The target was O-spanin from an unclassified Caudoviricetes phage, possibly a single domain of it.

Target sequence: MVRSLLFCAALSMLLTACDWPEPETVEKPYPVSVYVPAELRSCPGLPSVPGPDATQRDVADYIVRLHAVAKECKVNLDTVDQILRDHEATVAASREEG

Starting minibinder sequence: SEDKIIFEKALKIAIEAAEEGKEIDEDFEKEFVDFLEIDISEEEVIEFLNKEFSNKEKQYEFAKKLAKFFEIALEKMKKEIS

Structure prediction before any mutation:
């Protein structure tokens, strides 16, 4: 829900600002469809919970794996966040041109 | 050590969240992020499990709750970026 609202708000600002500006001589900072590599848009799947006959070591290993996966996911999400922030800065700078 | 403090704090917060059905707020998310930034070892986890839980069944149930907590926390972080 919040994700959709933020996207719509950002899009509306772009449309309002560009109602008929003649001419945008350079549109290089135009929001080139924000490219986010597929690997960064998803997290590795969390490891499956061990079966009920798991040993203590199996459980501990599972927790270590949970941590490792979540850490990788966090790194990927931080990278996506940086890409999106850079995109927003580019769009904002383009609007300042007018 | 500071890493051990972060480790235990994060896991205890996960236990509380799972037992109370508490939603993860920004304070819990911060502790979770701190936990993701440290290194942990199998031996440290075993020590924690033996200290906090009296038997293997409780340790197993904790792991299940921890997995659910991680899933929820990561989904929230993904929504904040999207």

All structures, and every gain, loss or neutral effect described here, were computational estimates rather than measurements.

## Design 1

In F35D/E37D/K56F/I81L, the binder's Phe35 had rested on target His67 and Ile81 on target Leu77, Val80 and Asp81, while Glu37 and Lys56 were peripheral. The variant was predicted to grip about as well as the starting design, which remained the template (the best design so far). Asp35 and Asp37 made little contact, Phe56 covered target Thr55, Gln56 and Val59, and Leu81 reached target Arg41 and Ser42. These gains perhaps offset packing lost by the binder's Tyr60.

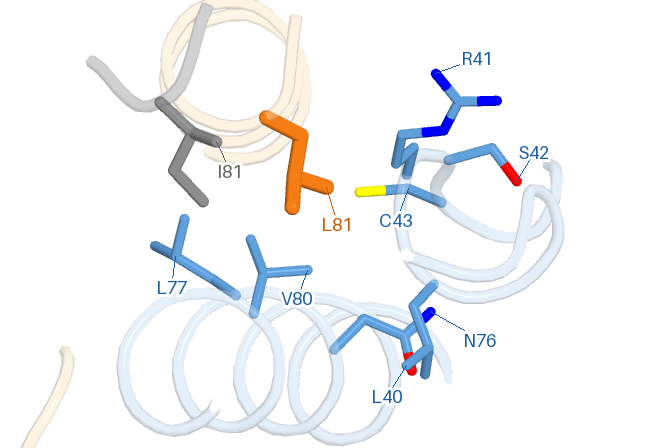
I81L near target Arg41, Leu77 and Val80, with the old binder overlaid on the new pose (old side chain gray, new orange, target residues blue). In every panel, a dashed line is a polar contact in that particular model; only those that persist from model to model count as bonds in the text.

## Design 2

I40H/K64F/F70P/S82D replaced residues touching target Val64 and His67 (Ile40), Val49 (Lys64), and Leu66 and Ala70 (Phe70), plus the free Ser82. It was a predicted loser for binding. The pose shifted, Phe64 found no partner, and Pro70 moved to target Cys43, Leu46 and Cys73. Proline may have bent helix 4 while removing an aromatic contact.

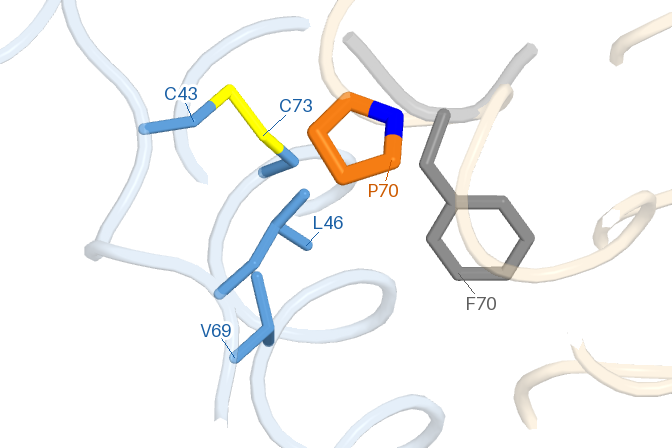
F70P beside target Cys43, Leu46 and Cys73, with the old binder overlaid.

## Design 3

Before L36I/E42P, the binder's Leu36 lay on target Ala70, Lys71 and Lys74, and Glu42 formed a salt bridge with target Arg57. The modelled interaction was essentially unaffected. Ile36 kept most of that packing, and Pro42 touched target Arg57 and Val64. The bridge was perhaps worth little because Glu42 also faced the like-charged target Asp61.

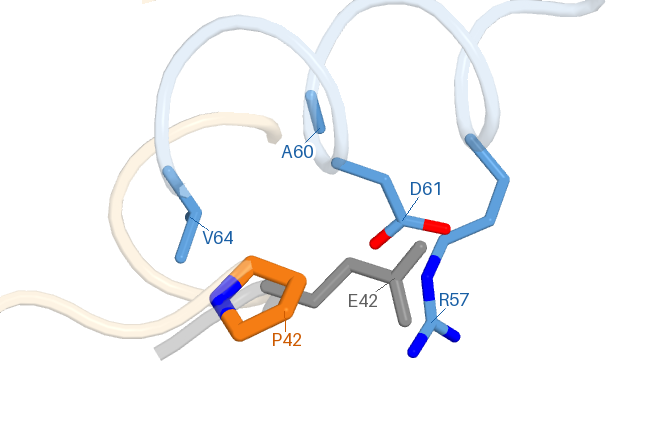
E42P near target Arg57, Asp61 and Val64.

## Design 4

F35Y/E42Y/L49F/F62Y enlarged binder residues facing target His67 (Phe35), Arg57 (Glu42) and Ile63 (Leu49 and Phe62). The prediction pointed to a loss in affinity. No reliable pose emerged, so crowding along the target helix was only a possible explanation.

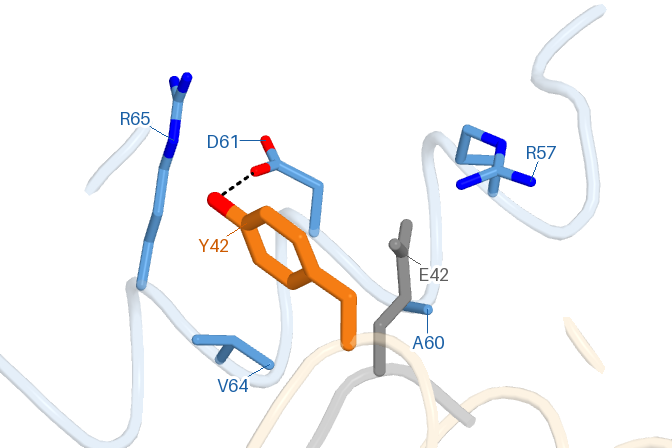
E42Y near target Arg57, Asp61 and Arg65.

## Design 5

F35M/E42I/K56R/Q59M altered Phe35, Glu42 and the peripheral Lys56 again, along with Gln59, which hydrogen-bonded to target Gln56. The computed grip was about the same. Met35 kept a backbone bond to target His67, Ile42 and Met59 traded polar bonds for packing, and Arg56 bonded to the backbone of target Asp53 and Ala54. Gains and losses apparently balanced.

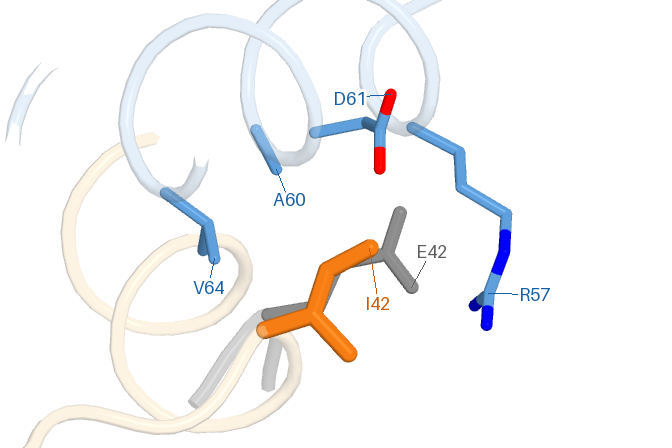
E42I near target Arg57, Ala60 and Val64.

## Design 6

I38F/L49Y/K64R/L74Y changed Ile38, whose backbone bonded to target His67, and residues lying on target Ile63 (Leu49), Val49 (Lys64), and Ala70 and Cys73 (Leu74). It ranked as a loser for predicted binding. Tyr74 reached target Cys43, Pro44 and Leu46, but Tyr49 left target Ile63, Arg64 lost contact, and the binder's Tyr60 loosened. Added bulk may have disturbed the fit.

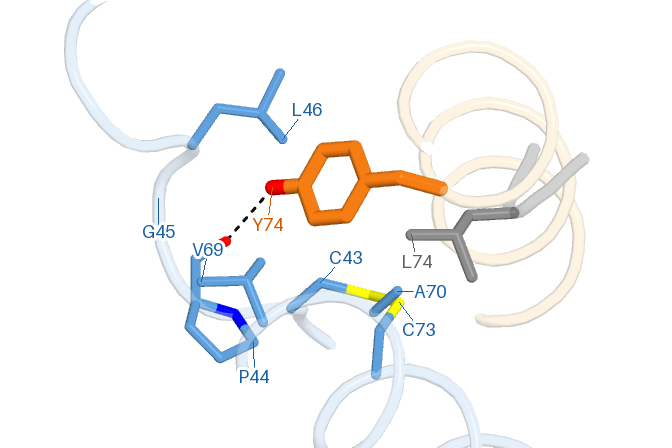
L74Y among target Cys43, Pro44, Leu46 and Cys73.

## Design 7

S41M/S82T involved two loop serines, the first grazing target Val64 and the second free. The predicted interaction was little changed. Neither new side chain gained a contact, consistent with both lying outside the binding surface.

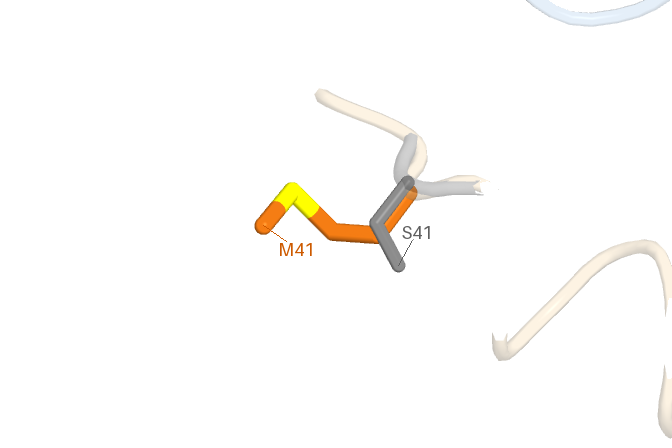
S41M, with no target residue close enough to draw.

## Design 8

L36S/L66I/L74A/M77R replaced four hydrophobic residues that together covered target Ile63, Leu66, Ala70, Cys73, Lys74 and Leu77. The forecast was a large loss in affinity, and the binder could not be placed reliably. Serine and alanine probably left gaps, while Arg77 may have repelled target Lys74.

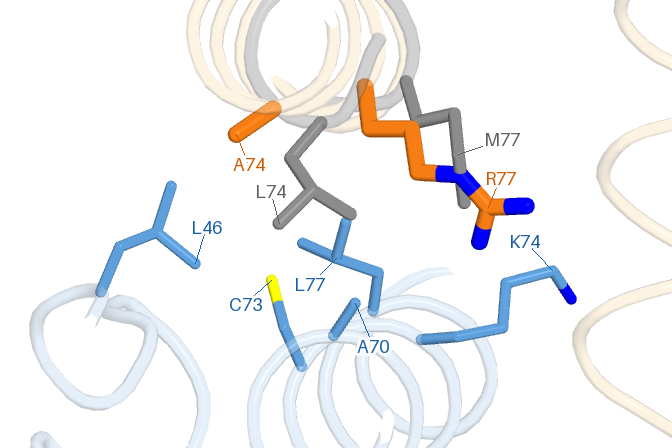
M77R and L74A near target Cys73, Lys74 and Leu77, laid onto the earlier pose.

## Design 9

Q59E/A67P changed two helix 4 residues: Gln59, bonded to target Gln56, and Ala67, set against target Tyr62 and Leu66. This binder was predicted to grip better and became the template. Glu59 kept the bond and added packing on target Gln56, while Pro67 retained alanine's partners. A compact ring perhaps suited that hydrophobic patch, though the contacts did not clearly explain the gain.

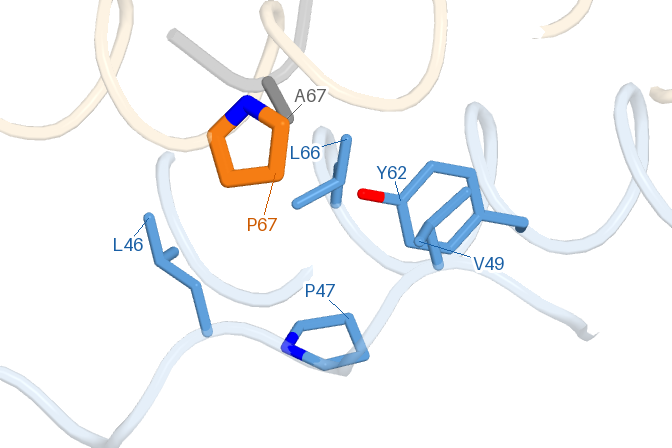
A67P beside target Tyr62 and Leu66.

## Design 10

I13L/A17V/E37D/F70Y combined two swaps away from the interface with changes to Glu37, which grazed target Lys71, and Phe70, which lay on target Leu66 and Ala70. It was a predicted winner, and all four swaps entered the template. Tyr70 kept its packing and added a hydrogen bond to target His67. Asp37 formed a salt bridge with target Lys74 and a backbone bond to target Lys71. Either may have helped, although E37D had made no such bonds in Design 1.

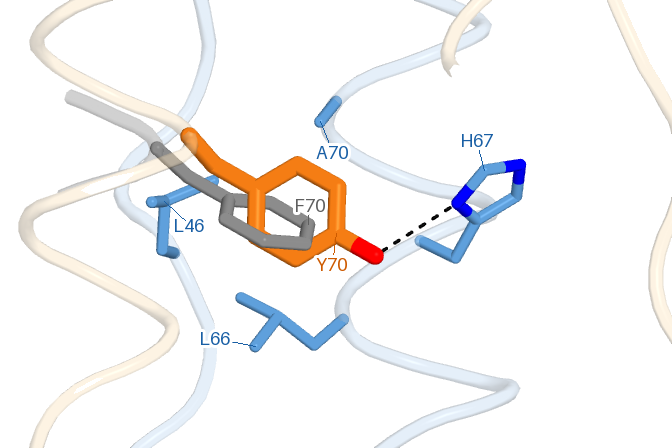
F70Y near target Leu66, His67 and Ala70.

## Design 11

V45F/L66M/P67L/I81Y altered residues resting on target Ala60 and Ile63 (Val45), Ile63 (Leu66), Leu66 (Pro67), and Leu77 and Asp81 (Ile81). The modelled interaction suffered greatly. Phe45 and Met66 gained no partners, Leu67 turned toward target Leu46 and Val49, and Tyr81 kept only target Leu77. The binder's Asp37 lost its bonds, suggesting that larger side chains had unseated the interface.

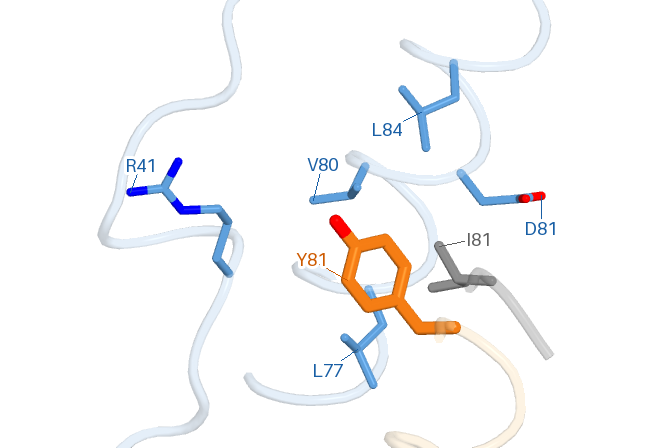
I81Y near target Leu77, Val80 and Asp81.

## Design 12

I40M/E59S/P67V/K78G replaced residues contacting target Val64 and His67 (Ile40), Gln56 (Glu59), Leu66 (Pro67) and Leu77 (Lys78). A large fall in affinity was expected. Met40 and Gly78 hardly reached the target, Ser59 kept only its hydrogen bond, and Val67 moved to target Val49 and Tyr62. Thinner packing and a helix weakened by glycine were plausible causes.

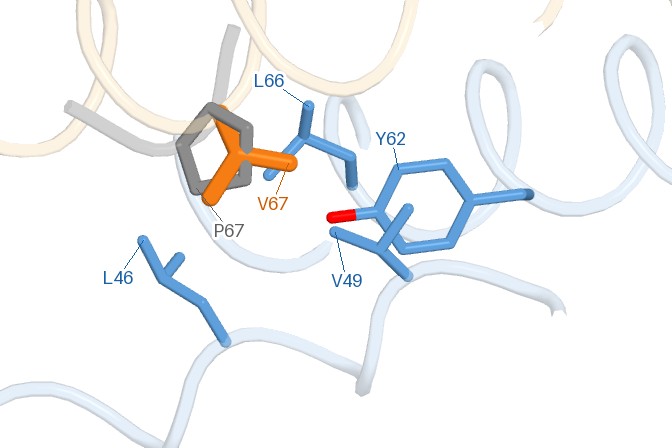
P67V near target Val49, Tyr62 and Leu66.

## Design 13

In V33K/F69I/A73M/I81V, Val33 had grazed target Lys74, Ile81 had lain on target Leu77 and Asp81, and the other two had no steady partner. The predicted grip improved, making this the template. Lys33 packed against target Lys74, and Val81 against target Leu77 and Val80, a nonpolar pair well suited to valine. Ile69 and Met73 stayed off the target, so any contribution was presumably indirect.

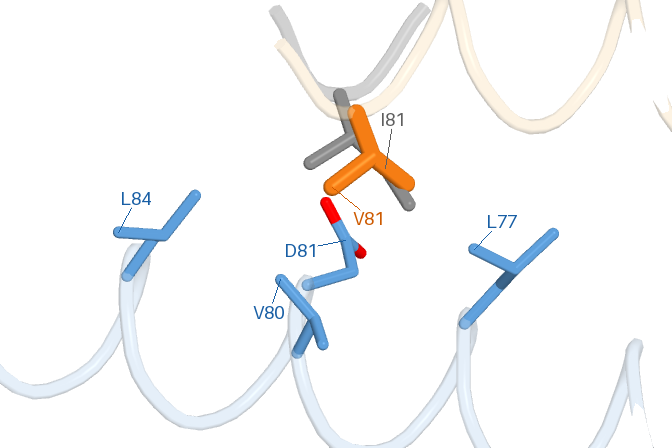
I81V near target Leu77 and Val80.

## Design 14

N50Q/Y60L changed Asn50, bonded to target Gln56, and Tyr60, which spanned the target loop from Val49 to Pro52 and bonded to the Pro50 backbone. The pair was a computed loser for binding. Gln50 preserved its bond, but Leu60 touched only target Pro52. Losing the ring and hydroxyl was the likelier cause, although Designs 1 and 5 had tolerated fewer Tyr60 contacts.

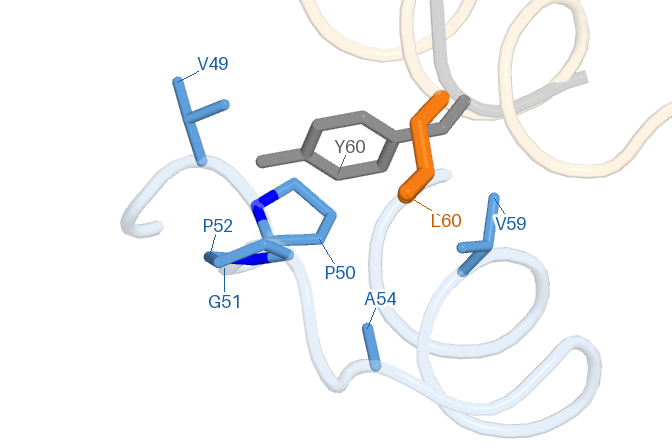
Y60L beside target Val49, Pro50, Gly51 and Pro52.

## Design 15

N50I/L66F/Y70S/L74W replaced hydrogen-bonding partners of target Gln56 (Asn50) and His67 (Tyr70), and two leucines covering target Ile63, Leu66, Ala70 and Cys73. The predicted interaction suffered badly, with no dependable pose. Serine probably left a cavity between two oversized rings.

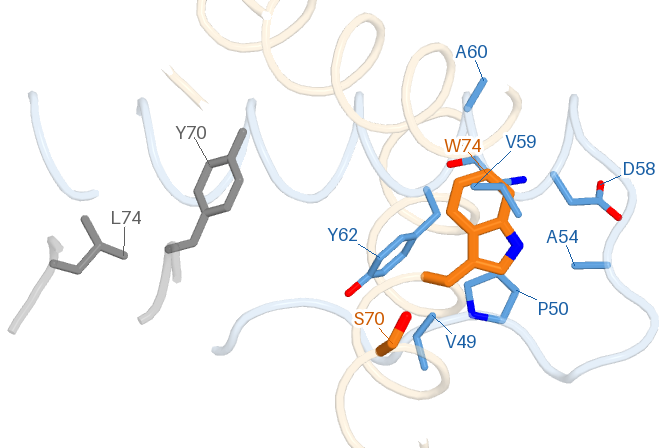
Y70S and L74W laid onto the earlier pose, with target residues including Val49, Val59 and Tyr62.

## Design 16

L36Q/I38R/K64F/V81Y altered residues at target Ala70 and Lys74 (Leu36), His67 (Ile38), Val49 (Lys64, marginally), and Leu77 and Val80 (Val81). The estimate was a large loss in affinity. Arg38 kept its backbone bond, Phe64 met target Val49, and Tyr81 bonded to target Asp78. However, Gln36 left target Ala70 and Tyr81 left target Val80, so new contacts apparently failed to replace snug hydrophobic ones.

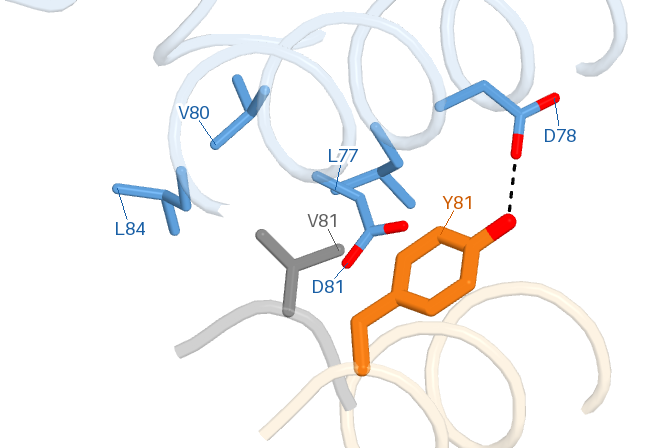
V81Y near target Leu77, Asp78 and Asp81.

## Design 17

F35K/Y70F changed two aromatic residues that both packed on and bonded to target His67. This binder was predicted to grip far worse. Lys35 only brushed the histidine, and Phe70, lacking the hydroxyl, lay on target Leu46, Leu66 and Ala70. Since earlier designs had tolerated Asp35 and Met35, the likelier cause was the lost hydroxyl or a positive charge near the target's lysines.

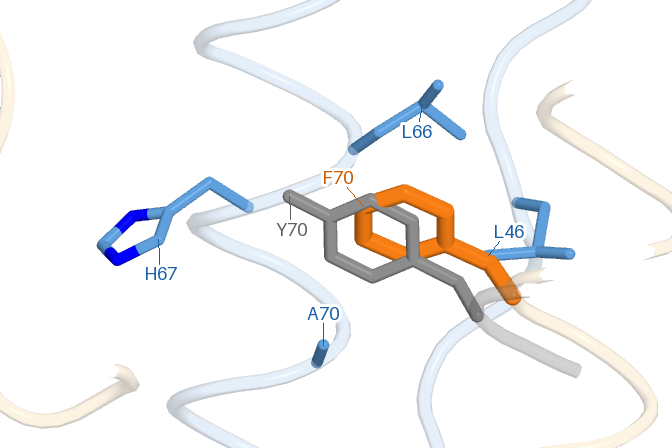
Y70F near target Leu46, Leu66, His67 and Ala70.

## Design 18

E42K/L49M/E59F/E71D changed residues facing target Arg57 (Glu42), Ile63 (Leu49), Gln56 (Glu59) and, faintly, Leu46 (Glu71). It was neutral for predicted binding. Lys42 packed on target Ala60 and Asp61, and Asp71 remained peripheral. Met49 moved to target Gln56 while Phe59 covered target Val59 and Ile63, an exchange of partners that may have preserved the fit.

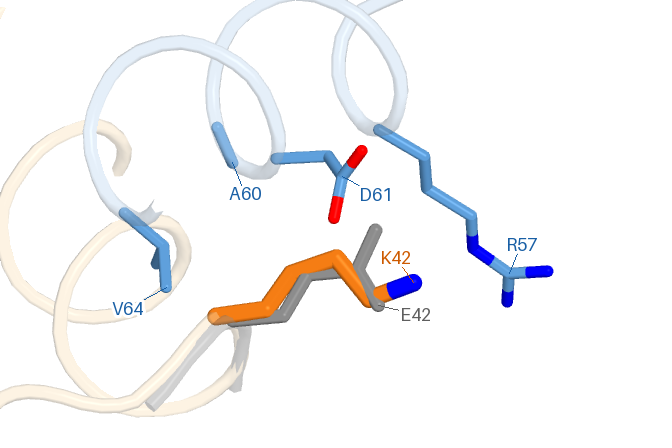
E42K near target Arg57, Ala60 and Asp61.

## What the predictions favored

Design 13 was the best overall, with predicted binding far better than the starting design's and a confidently modelled interface. It carried I13L/A17V/V33K/E37D/Q59E/A67P/F69I/F70Y/A73M/I81V.

Final sequence: SEDKIIFEKALKLAIEVAEEGKEIDEDFEKEFKDFLDIDISEEEVIEFLNKEFSNKEKEYEFAKKLPKIYEIMLEKMKKEVS

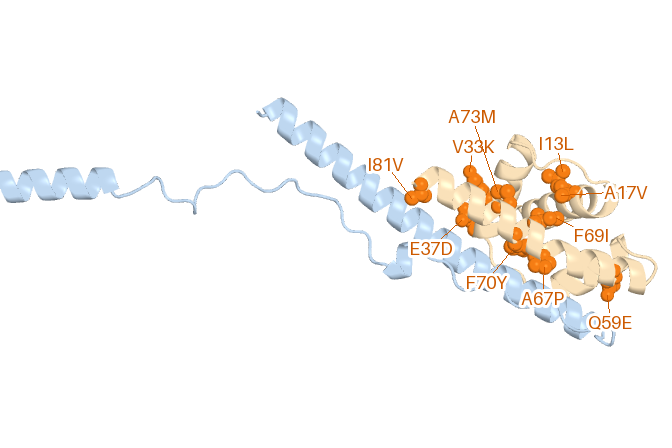
The final complex, with the target pale blue, the binder pale orange and side chains differing from the start as orange spheres.

Because swaps came in groups, individual preferences remained inferences. The predictions favored close hydrophobic packing along the target helix from Ala60 to Val80, using aliphatic side chains at binder positions 36, 40, 45, 49, 66, 74 and 77 and compact ones at 67 and 81. They favored tyrosine at binder position 70, bonding to target His67, and at 60, covering the target's Pro50 loop. Acidic binder residues at 37 and 39 complemented target Lys74 and Lys71, while binder positions 41, 42, 56 and 82 were comparatively permissive.

The changes to avoid were those that accompanied predicted losses: polar residues at binder position 36, lysine at 35, phenylalanine or arginine at 64, loss of the ring at 60 or 70, replacement of leucine at 66 or 74, and bulky side chains at 67 or 81.